The target was a DUF5666 domain-containing protein from Xanthomonadaceae: MALAVAGCATTAGAPLAAGAQAAVEGTVVSVDTQPWTYDGHAVVEIDTRGHGRMAVHLPARWNLCKAPPVEVEALAVGMPVRAVGTVGAEGEMMVCESETHRLVPVD

The starting binder was this nanobody: EVQLVESGGGLVQPGRSLTLSCAASGFTVSDYINGWYRQAPGKQRELVAAIRDGRTYYADSVKGRFTISRDNAKNSIYLQMNSLRPEDTALYYCAARDVGFLRVYYWGQGTQVTVSS

This is the structural model for those sequences.
């Protein structure tokens, strides 16, 4: 599909398809390890460029993910980051099922 | 109906071994992350070992002594427990869960392991 939504086209903001891999950049809004630590997920919310607020799920290592571990303690509110993961329901992403999945600071 | 049934617990002396078994019905174990958890009196339930697609995880307190395995043909999960210590005394639960955003769990009823002289 072309960008031909007449007069209103932006190159950012195309919907992310559930189940697809995506790469997004944004700014950390919150880092929440408390409710999910014992059950295996941390959740980092980011304000993305073009895809709104996303909740990035970071399963703990006992979930046996293919992705490299994310250093959650190194993430802070306001930090610019890049996330690569599998898109879930609206506003969700999971960093787990591929060696290319990540959530890392950017310059 | 989904069920997980543990067996193999008992009273053993320190230094001995036990094998725990977990038979699953109503679902296919290989579609899930499978794990063994334990809960000692007055403590929170803790993950002991997990297995997924040939990859394994062990808690530091059991690494080198316990081995998790899965037999997909028997739809069963096992925990081999060697060199048992009194601090391994707990109720041991088998669990299966997906890796999805909702993280649904299925739990067994547990089998008691008591390690004491």
């Amino acid at each position: 599909m072309a960008l031909a939504v007449a007069g209103c086209a932006t190159t950012a903001g195309a919907p992310l398809a559930a189940g697809a891999q995506a790469a997004v950049e944004g700014t950390v809004v919150s880092v929440d390890t408390q409710p999910w630590t014992y059950d295996g997920h941390a959740v980092v919310e980011i304000d993305t460029r073009g895809h709104g607020r996303m909740a990035v799920h970071l399963p703990a290592r006992w979930n046996l993910c293919k992705a490299p571990p994310v250093e959650v303690e190194a993430l802070a509110v306001g930090m610019p980051v890049r996330a690569v993961g599998t898109v879930g329901a609206e506003g969700e992403m999971m960093v787990c099922e591929s060696e290319t999945h990540r959530l890392v600071p950017v310059d | 109906e989904v069920q997980l049934v543990e067996s193999g617990g008992g009273l053993v002396q320190p230094g001995r071994s036990l094998t725990l078994s977990c038979a699953a019905s109503g679902f296919t174990v290989s579609d899930y992350i499978n794990g063994w958890y334990r809960q000692a009196p007055g403590k929170q339930r803790e993950l002991v070992a997990a297995i997924r697609d040939g990859r394994t995880y062990y808690a530091d307190s059991v690494k080198g002594r316990f081995t998790i395995s899965r037999d997909n043909a028997k739809n069963s999960i096992y925990l081999q427990m060697n060199s048992l210590r009194p601090e391994d005394t707990a109720l041991y639960y088998c669990a299966a869960r997906d890796v999805g955003f909702l993280r649904v769990y299925y739990w067994g009823q547990g089998t008691q392991v008591t390690v004491s002289s």

Our site comprised the target's short helix from Arg61 to Asn63, loop residues including Asp39, Leu64 and Glu97, and strands bearing His41, His57 and Met94. The nanobody met it mainly through CDR2 and CDR3. Numbering is sequential along each chain, not by an antibody scheme.

Every structure and binding effect here was computed, and none was measured. Each trial mutated the best binder so far, which we'll call the template.

## Trial 1: Positions 50 and 52

Introduce methionine in place of Ala50 and lysine in place of Arg52, and what you got was a predicted decline in binding. Arg52 had touched target Leu64, hydrogen-bonded to the Asn63 backbone and formed a salt bridge with Glu97. Lysine may not span those partners, but no reliable pose emerged, and either mutation could have been responsible.

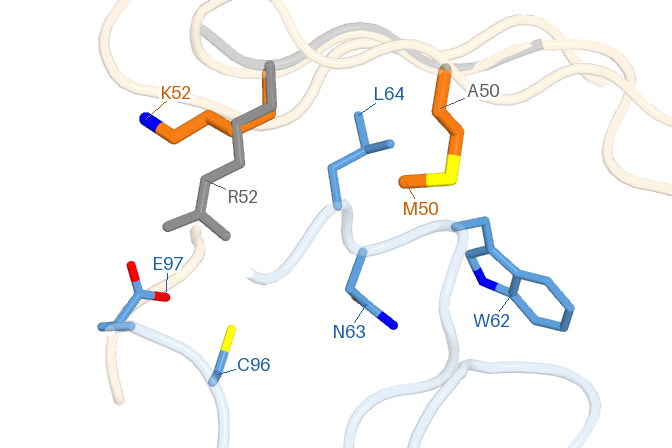
Lys52 and Met50 overlaid on the earlier pose near target Leu64 and Glu97, with old side chains gray, new ones orange and target residues blue. Dashes in these pictures mark polar contacts in a single prediction; only those that persist from model to model count as bonds in the text.

## Trial 2: Positions 50 and 55

Applied to the template, phenylalanine in place of Ala50 and threonine in place of Arg55 disfavored predicted binding. Arg55 had hydrogen-bonded to the backbone of target Leu64, perhaps beyond threonine's reach, though the variant's placement was uncertain.

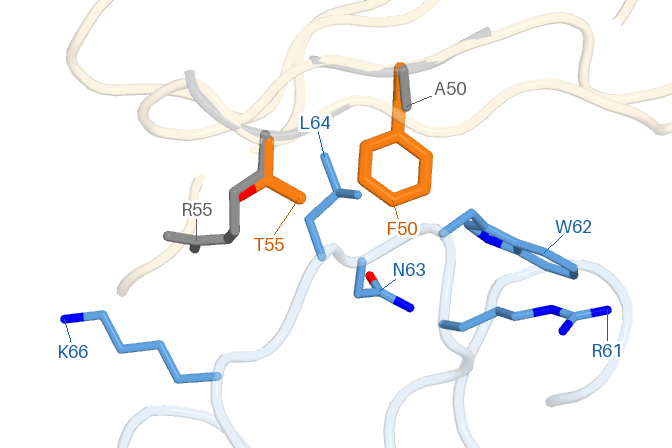
Thr55 and Phe50 overlaid on the earlier pose near target Trp62 and Leu64.

## Trial 3: Position 50

What happened to predicted binding with tryptophan in place of Ala50 was that it went down. Alanine had only grazed target Trp62 and Leu64. There may have been no room for an indole ring, although we had no dependable pose to check.

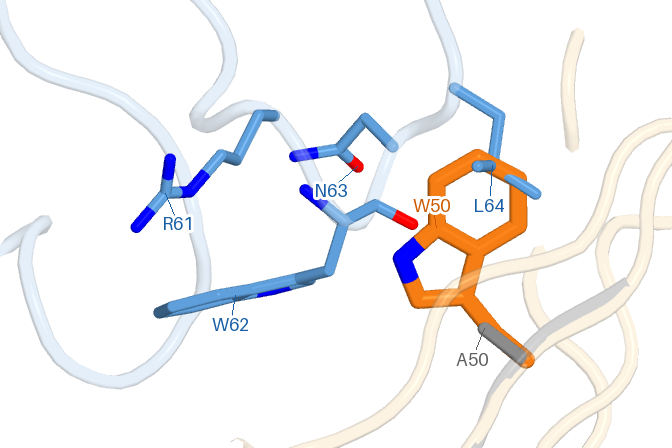
Trp50 overlaid on the earlier pose beside target Trp62 and Leu64.

## Trial 4: Positions 51, 52 and 55

With phenylalanine in place of Ile51, leucine in place of Arg52 and methionine in place of Arg55, the target was predicted to be bound worse than by the template. The new contacts were unresolved, but hydrophobic side chains cannot reproduce the arginines' hydrogen bonds or salt bridge.

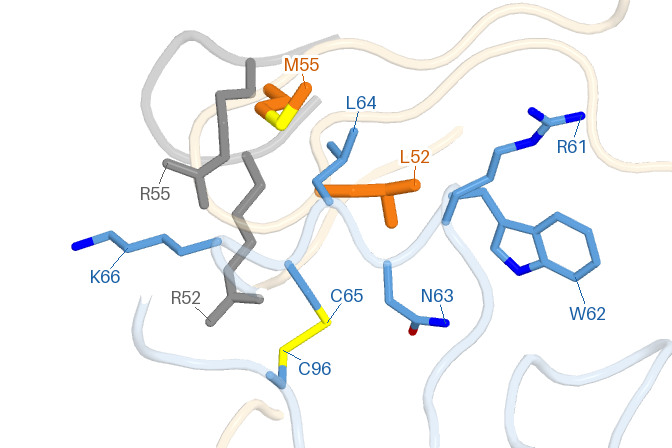
Leu52 and Met55 overlaid on the earlier pose near target Asn63 and Leu64.

## Trial 5: Positions 55 and 97

Introducing histidine in place of Arg55 and phenylalanine in place of Arg97 brought a decline in modelled binding. The arginines had hydrogen-bonded to target Leu64 and Asn63, respectively. Losing either bond might have mattered, but no trustworthy pose was found.

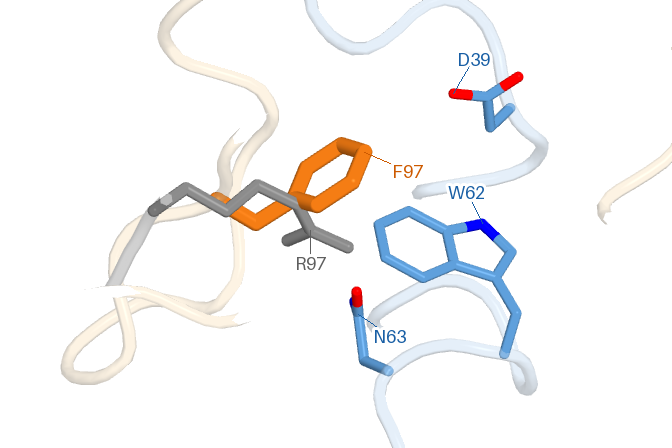
Phe97 with target Asp39, Trp62 and Asn63.

## Trial 6: Position 97

Applied alone, serine in place of Arg97 was predicted to disfavor binding. The complex was again uncertain. Serine can hydrogen-bond, but was probably too short to reach target Asn63 as arginine had.

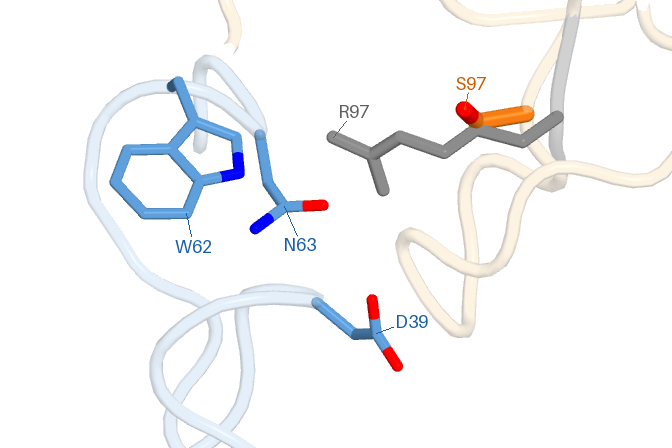
Ser97 overlaid on the earlier pose near target Asp39 and Asn63.

## Trial 7: Position 52

With tyrosine in place of Arg52, computed binding went down. No convincing pose emerged, but a neutral ring cannot form arginine's salt bridge to target Glu97, a plausible reason for the loss.

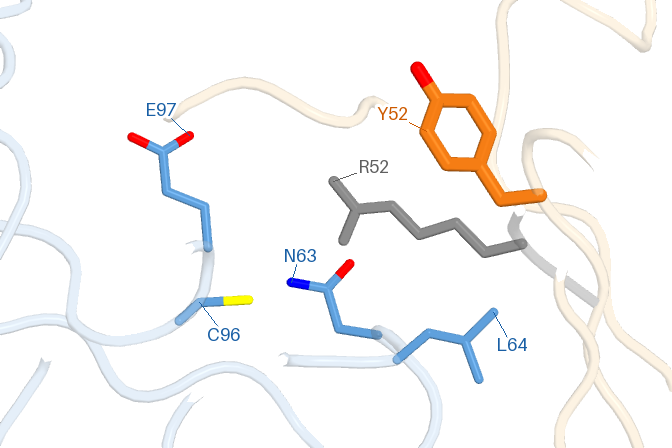
Tyr52 with target Asn63, Leu64 and Glu97.

## Trial 8: Position 57

With leucine in place of Tyr57, the target was predicted to be bound far better than by the template. Both side chains rested against target Arg61 and Trp62. Elsewhere, binder Ala50 settled against Trp62 and binder Arg97 gained a salt bridge to target Asp39, while binder Arg55 lost its packing against target Leu64.

The smaller side chain may have let the whole nanobody seat better. This variant became the template.

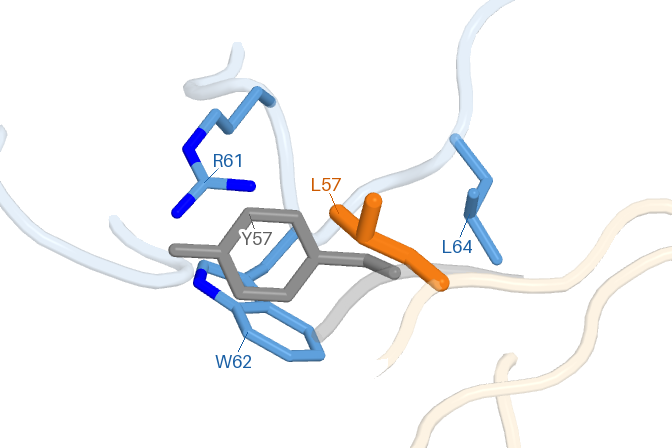
Leu57 with target Arg61, Trp62 and Leu64.

## Trial 9: Positions 97, 98 and 103

Introduce lysine in place of Arg97, threonine in place of Asp98 and isoleucine in place of Arg103, and you got a predicted improvement in binding. Lysine kept the hydrogen bond to target Asn63 and gained one to the Asp39 backbone, giving up the Asp39 salt bridge and a bond to the Trp62 backbone. Ile103 extended its position's packing from target His41 to Gly40 as well, while position 98 made no lasting contact.

No single mutation could claim the credit, and all three were carried forward.

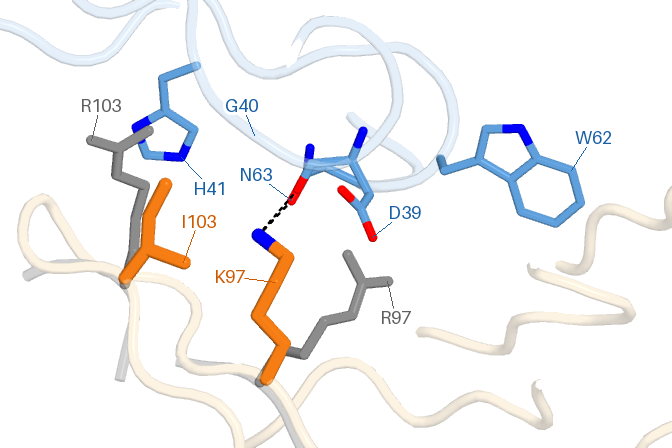
Lys97 and Ile103 with target Asp39, Gly40, His41 and Asn63.

## Trial 10: Positions 51, 58 and 100

Applied to the template, methionine in place of Ile51, threonine in place of Tyr58 and asparagine in place of Gly100 disfavored modelled binding. All three positions only brushed the target, before and after. Binder Lys97 lost its bond to the target's Asp39 backbone, suggesting an indirect effect.

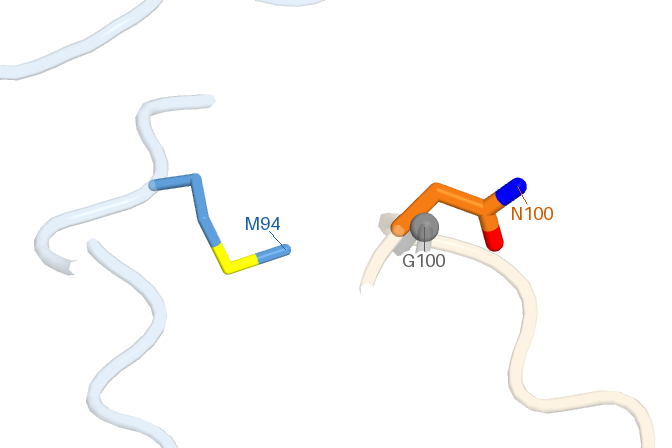
Asn100 beside target Met94.

## Trial 11: Positions 54 and 57

What happened with aspartate in place of Gly54 and phenylalanine in place of Leu57 was that predicted binding fell. Phe57 still met target Arg61 and Trp62, and Asp54 made no stable contact. Binder Arg55 lost its bond to the target's Leu64 backbone, though it also escaped the like charge of target Lys66. Either mutation might have shifted CDR2.

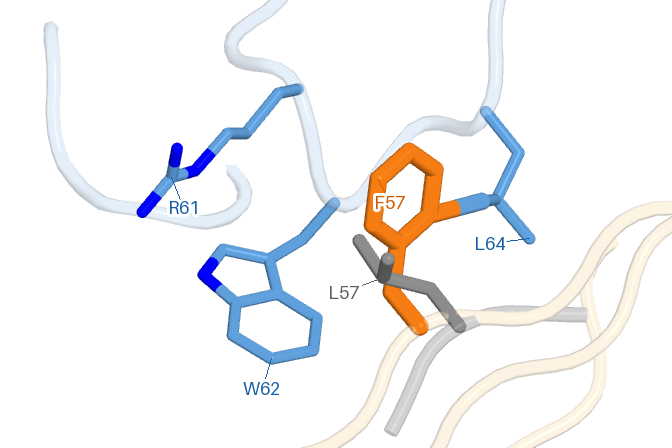
Phe57 with target Arg61, Trp62 and Leu64.

## Trial 12: Positions 33 and 101

With tyrosine in place of both Ile33 and Phe101, the target was expected to be bound worse than by the template. Tyr33 kept contact with target Asn63 and added packing and a backbone hydrogen bond at Trp62. Tyr101 kept its packing and added bonds to the target backbone at Thr86, Gly88 and Met94.

These gains don't explain the decline, though burying a hydroxyl can cost more than its hydrogen bonds repay.

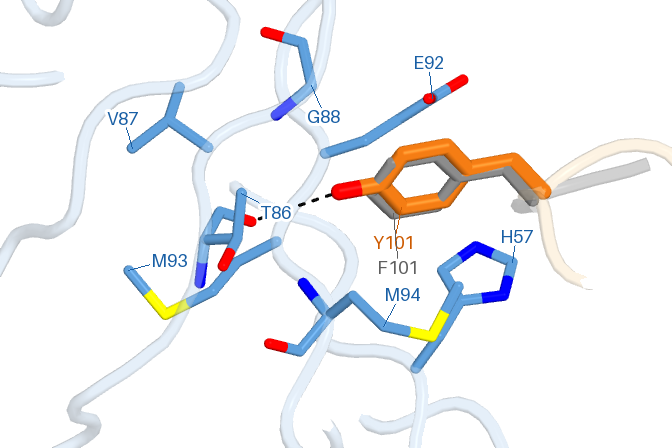
Tyr101 with target His57, Thr86, Gly88 and Met94.

## Trial 13: Positions 51 and 101

Introducing methionine in place of Ile51 and leucine in place of Phe101 gave a large predicted decline in binding. Phenylalanine had lain against target His57, Gly88, Glu92, Met93 and Met94. Leucine lost Gly88 and Met93, probably lacking the ring's breadth. Position 51 remained peripheral, and binder Lys97 lost its backbone bond to target Asp39.

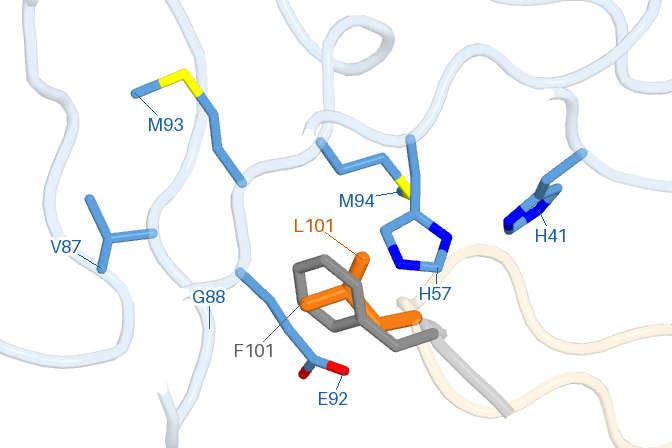
Leu101 with target His57, Gly88, Met93 and Met94.

## Trial 14: Positions 57 and 99

Applied to the template, isoleucine in place of Leu57 and threonine in place of Val99 favored predicted binding. Isoleucine held on to target Arg61 and Trp62 and also reached Leu64, so its branching may have suited that surface better. Thr99, like valine, only skimmed target Met94, though a contribution couldn't be excluded. Both mutations entered the template.

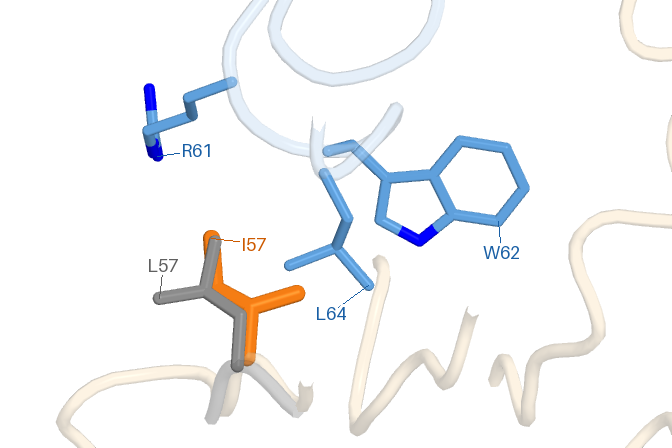
Ile57 with target Arg61, Trp62 and Leu64.

## Trial 15: Positions 100, 101 and 105

With asparagine in place of Gly100, isoleucine in place of Phe101 and phenylalanine in place of Tyr105, computed binding went down sharply. Ile101 lost touch with target Gly88, while Asn100 stayed marginal. Target Asp39 lost its hydrogen bonds from both binder Lys97 and the Tyr105 hydroxyl, so packing and polar losses may have combined.

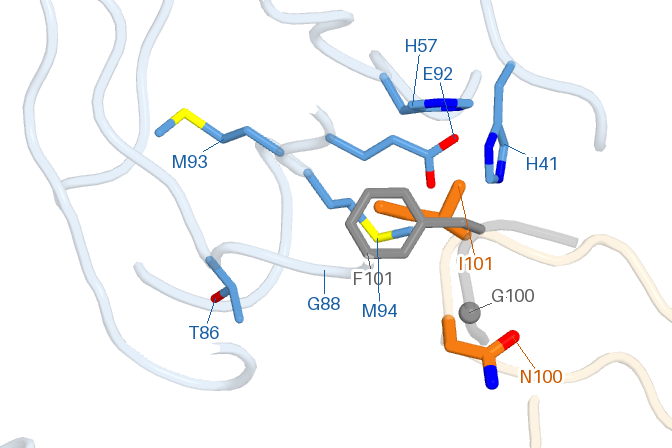
Ile101 and Asn100 with target His41, His57, Gly88 and Met94.

## Trial 16: Positions 29, 54 and 57

With isoleucine in place of Val29, aspartate in place of Gly54 and tyrosine in place of Ile57, the target was predicted to be bound less well than by the template. Positions 29 and 54 made no persistent contact. Tyrosine kept target Trp62 but lost Arg61 and Leu64, and binder Lys97 lost its backbone bond to target Asp39.

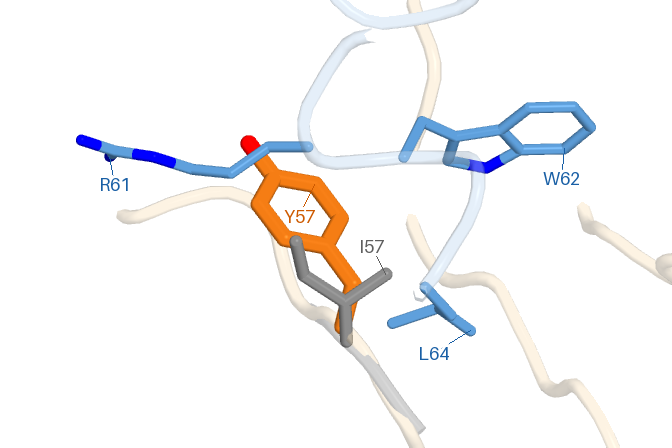
Tyr57 with target Arg61, Trp62 and Leu64.

## Trial 17: Positions 52 and 103

Introduce methionine in place of Arg52 and asparagine in place of Ile103, and what you got was a steep decline in predicted binding. Methionine still lay against target Leu64, but without the Asn63 hydrogen bond or Glu97 salt bridge. Asn103 scarcely reached target Gly40 and His41, and binder Lys97 let go of the target's Asp39 backbone. Both mutations plausibly contributed.

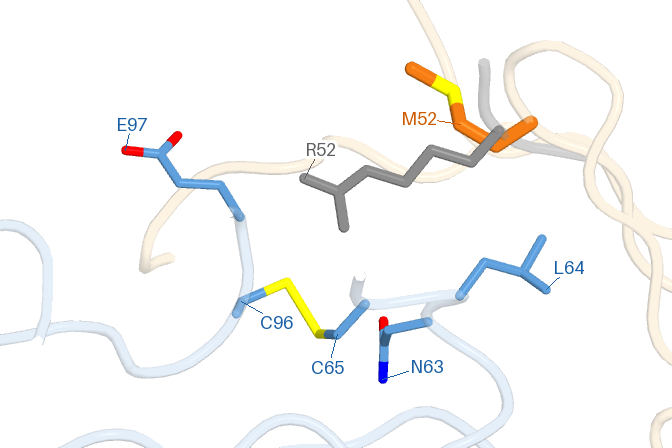
Met52 with target Asn63, Leu64 and Glu97.

## Trial 18: Positions 57 and 104

Applied to the template, tyrosine in place of Ile57 and lysine in place of Val104 disfavored computed binding. Tyrosine again retained only target Trp62, and position 104 had no consistent partner. Binder Phe101 gained contact with target Val87, but binder Lys97 lost its backbone bond to target Asp39.

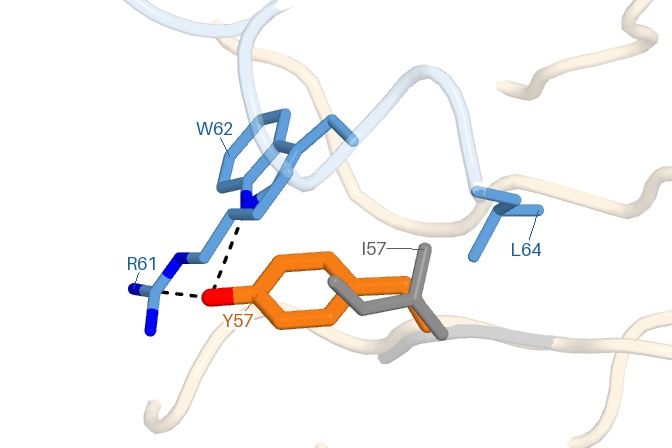
Tyr57 beside target Arg61, Trp62 and Leu64.

## Trial 19: Positions 54, 57 and 104

What happened with aspartate in place of Gly54, tyrosine in place of Ile57 and lysine in place of Val104 was that predicted binding dropped. Neither new charge engaged the target steadily. Tyrosine's narrower packing and the loss of binder Lys97's backbone bond recurred, pointing to position 57 as the likely cause.

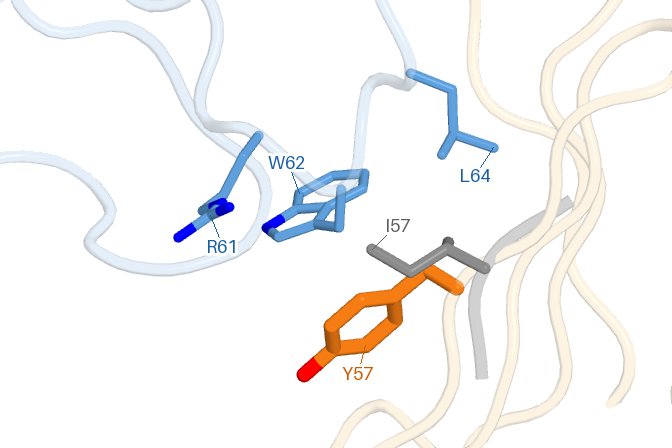
Tyr57 near target Arg61, Trp62 and Leu64.

## The resulting design

The best design came from trial 14 and was predicted to bind far better than the start, with a confidently modelled interface. It carried Ile57, Lys97, Thr98, Thr99 and Ile103: EVQLVESGGGLVQPGRSLTLSCAASGFTVSDYINGWYRQAPGKQRELVAAIRDGRTIYADSVKGRFTISRDNAKNSIYLQMNSLRPEDTALYYCAAKTTGFLIVYYWGQGTQVTVSS

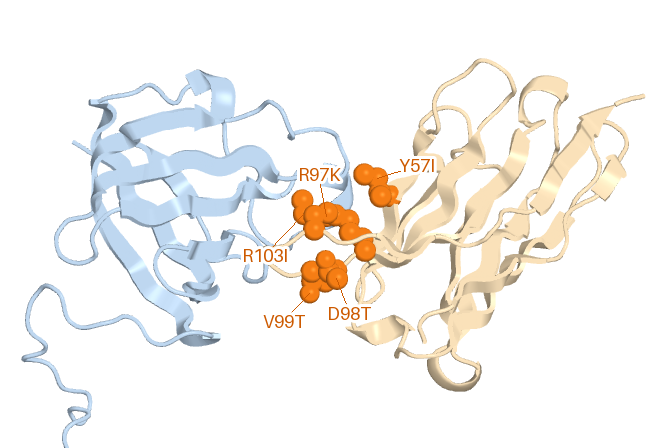
The final complex, with the target pale blue, the binder pale orange and side chains changed from the start as orange spheres.

So what did this target want? In CDR2, the predictions favored arginine at 52, facing target Asn63 and Glu97, and a branched aliphatic side chain at 57, against target Arg61, Trp62 and Leu64. They also favored keeping Ala50 small and retaining Arg55, though the latter was never changed alone.

In CDR3, they favored phenylalanine at 101 against the target's strands. Lys97 linked target Asp39 and Asn63, Ile103 covered target Gly40 and His41, and Tyr105 offered Asp39 a hydroxyl. Most of that evidence came from combined mutations.

The predictions argued against bulk at binder position 50, uncharged residues at 52, aromatic rings at 57, a short side chain at 97 and aliphatic replacements at 101. Extra hydrogen bonds alone did not guarantee better predicted binding.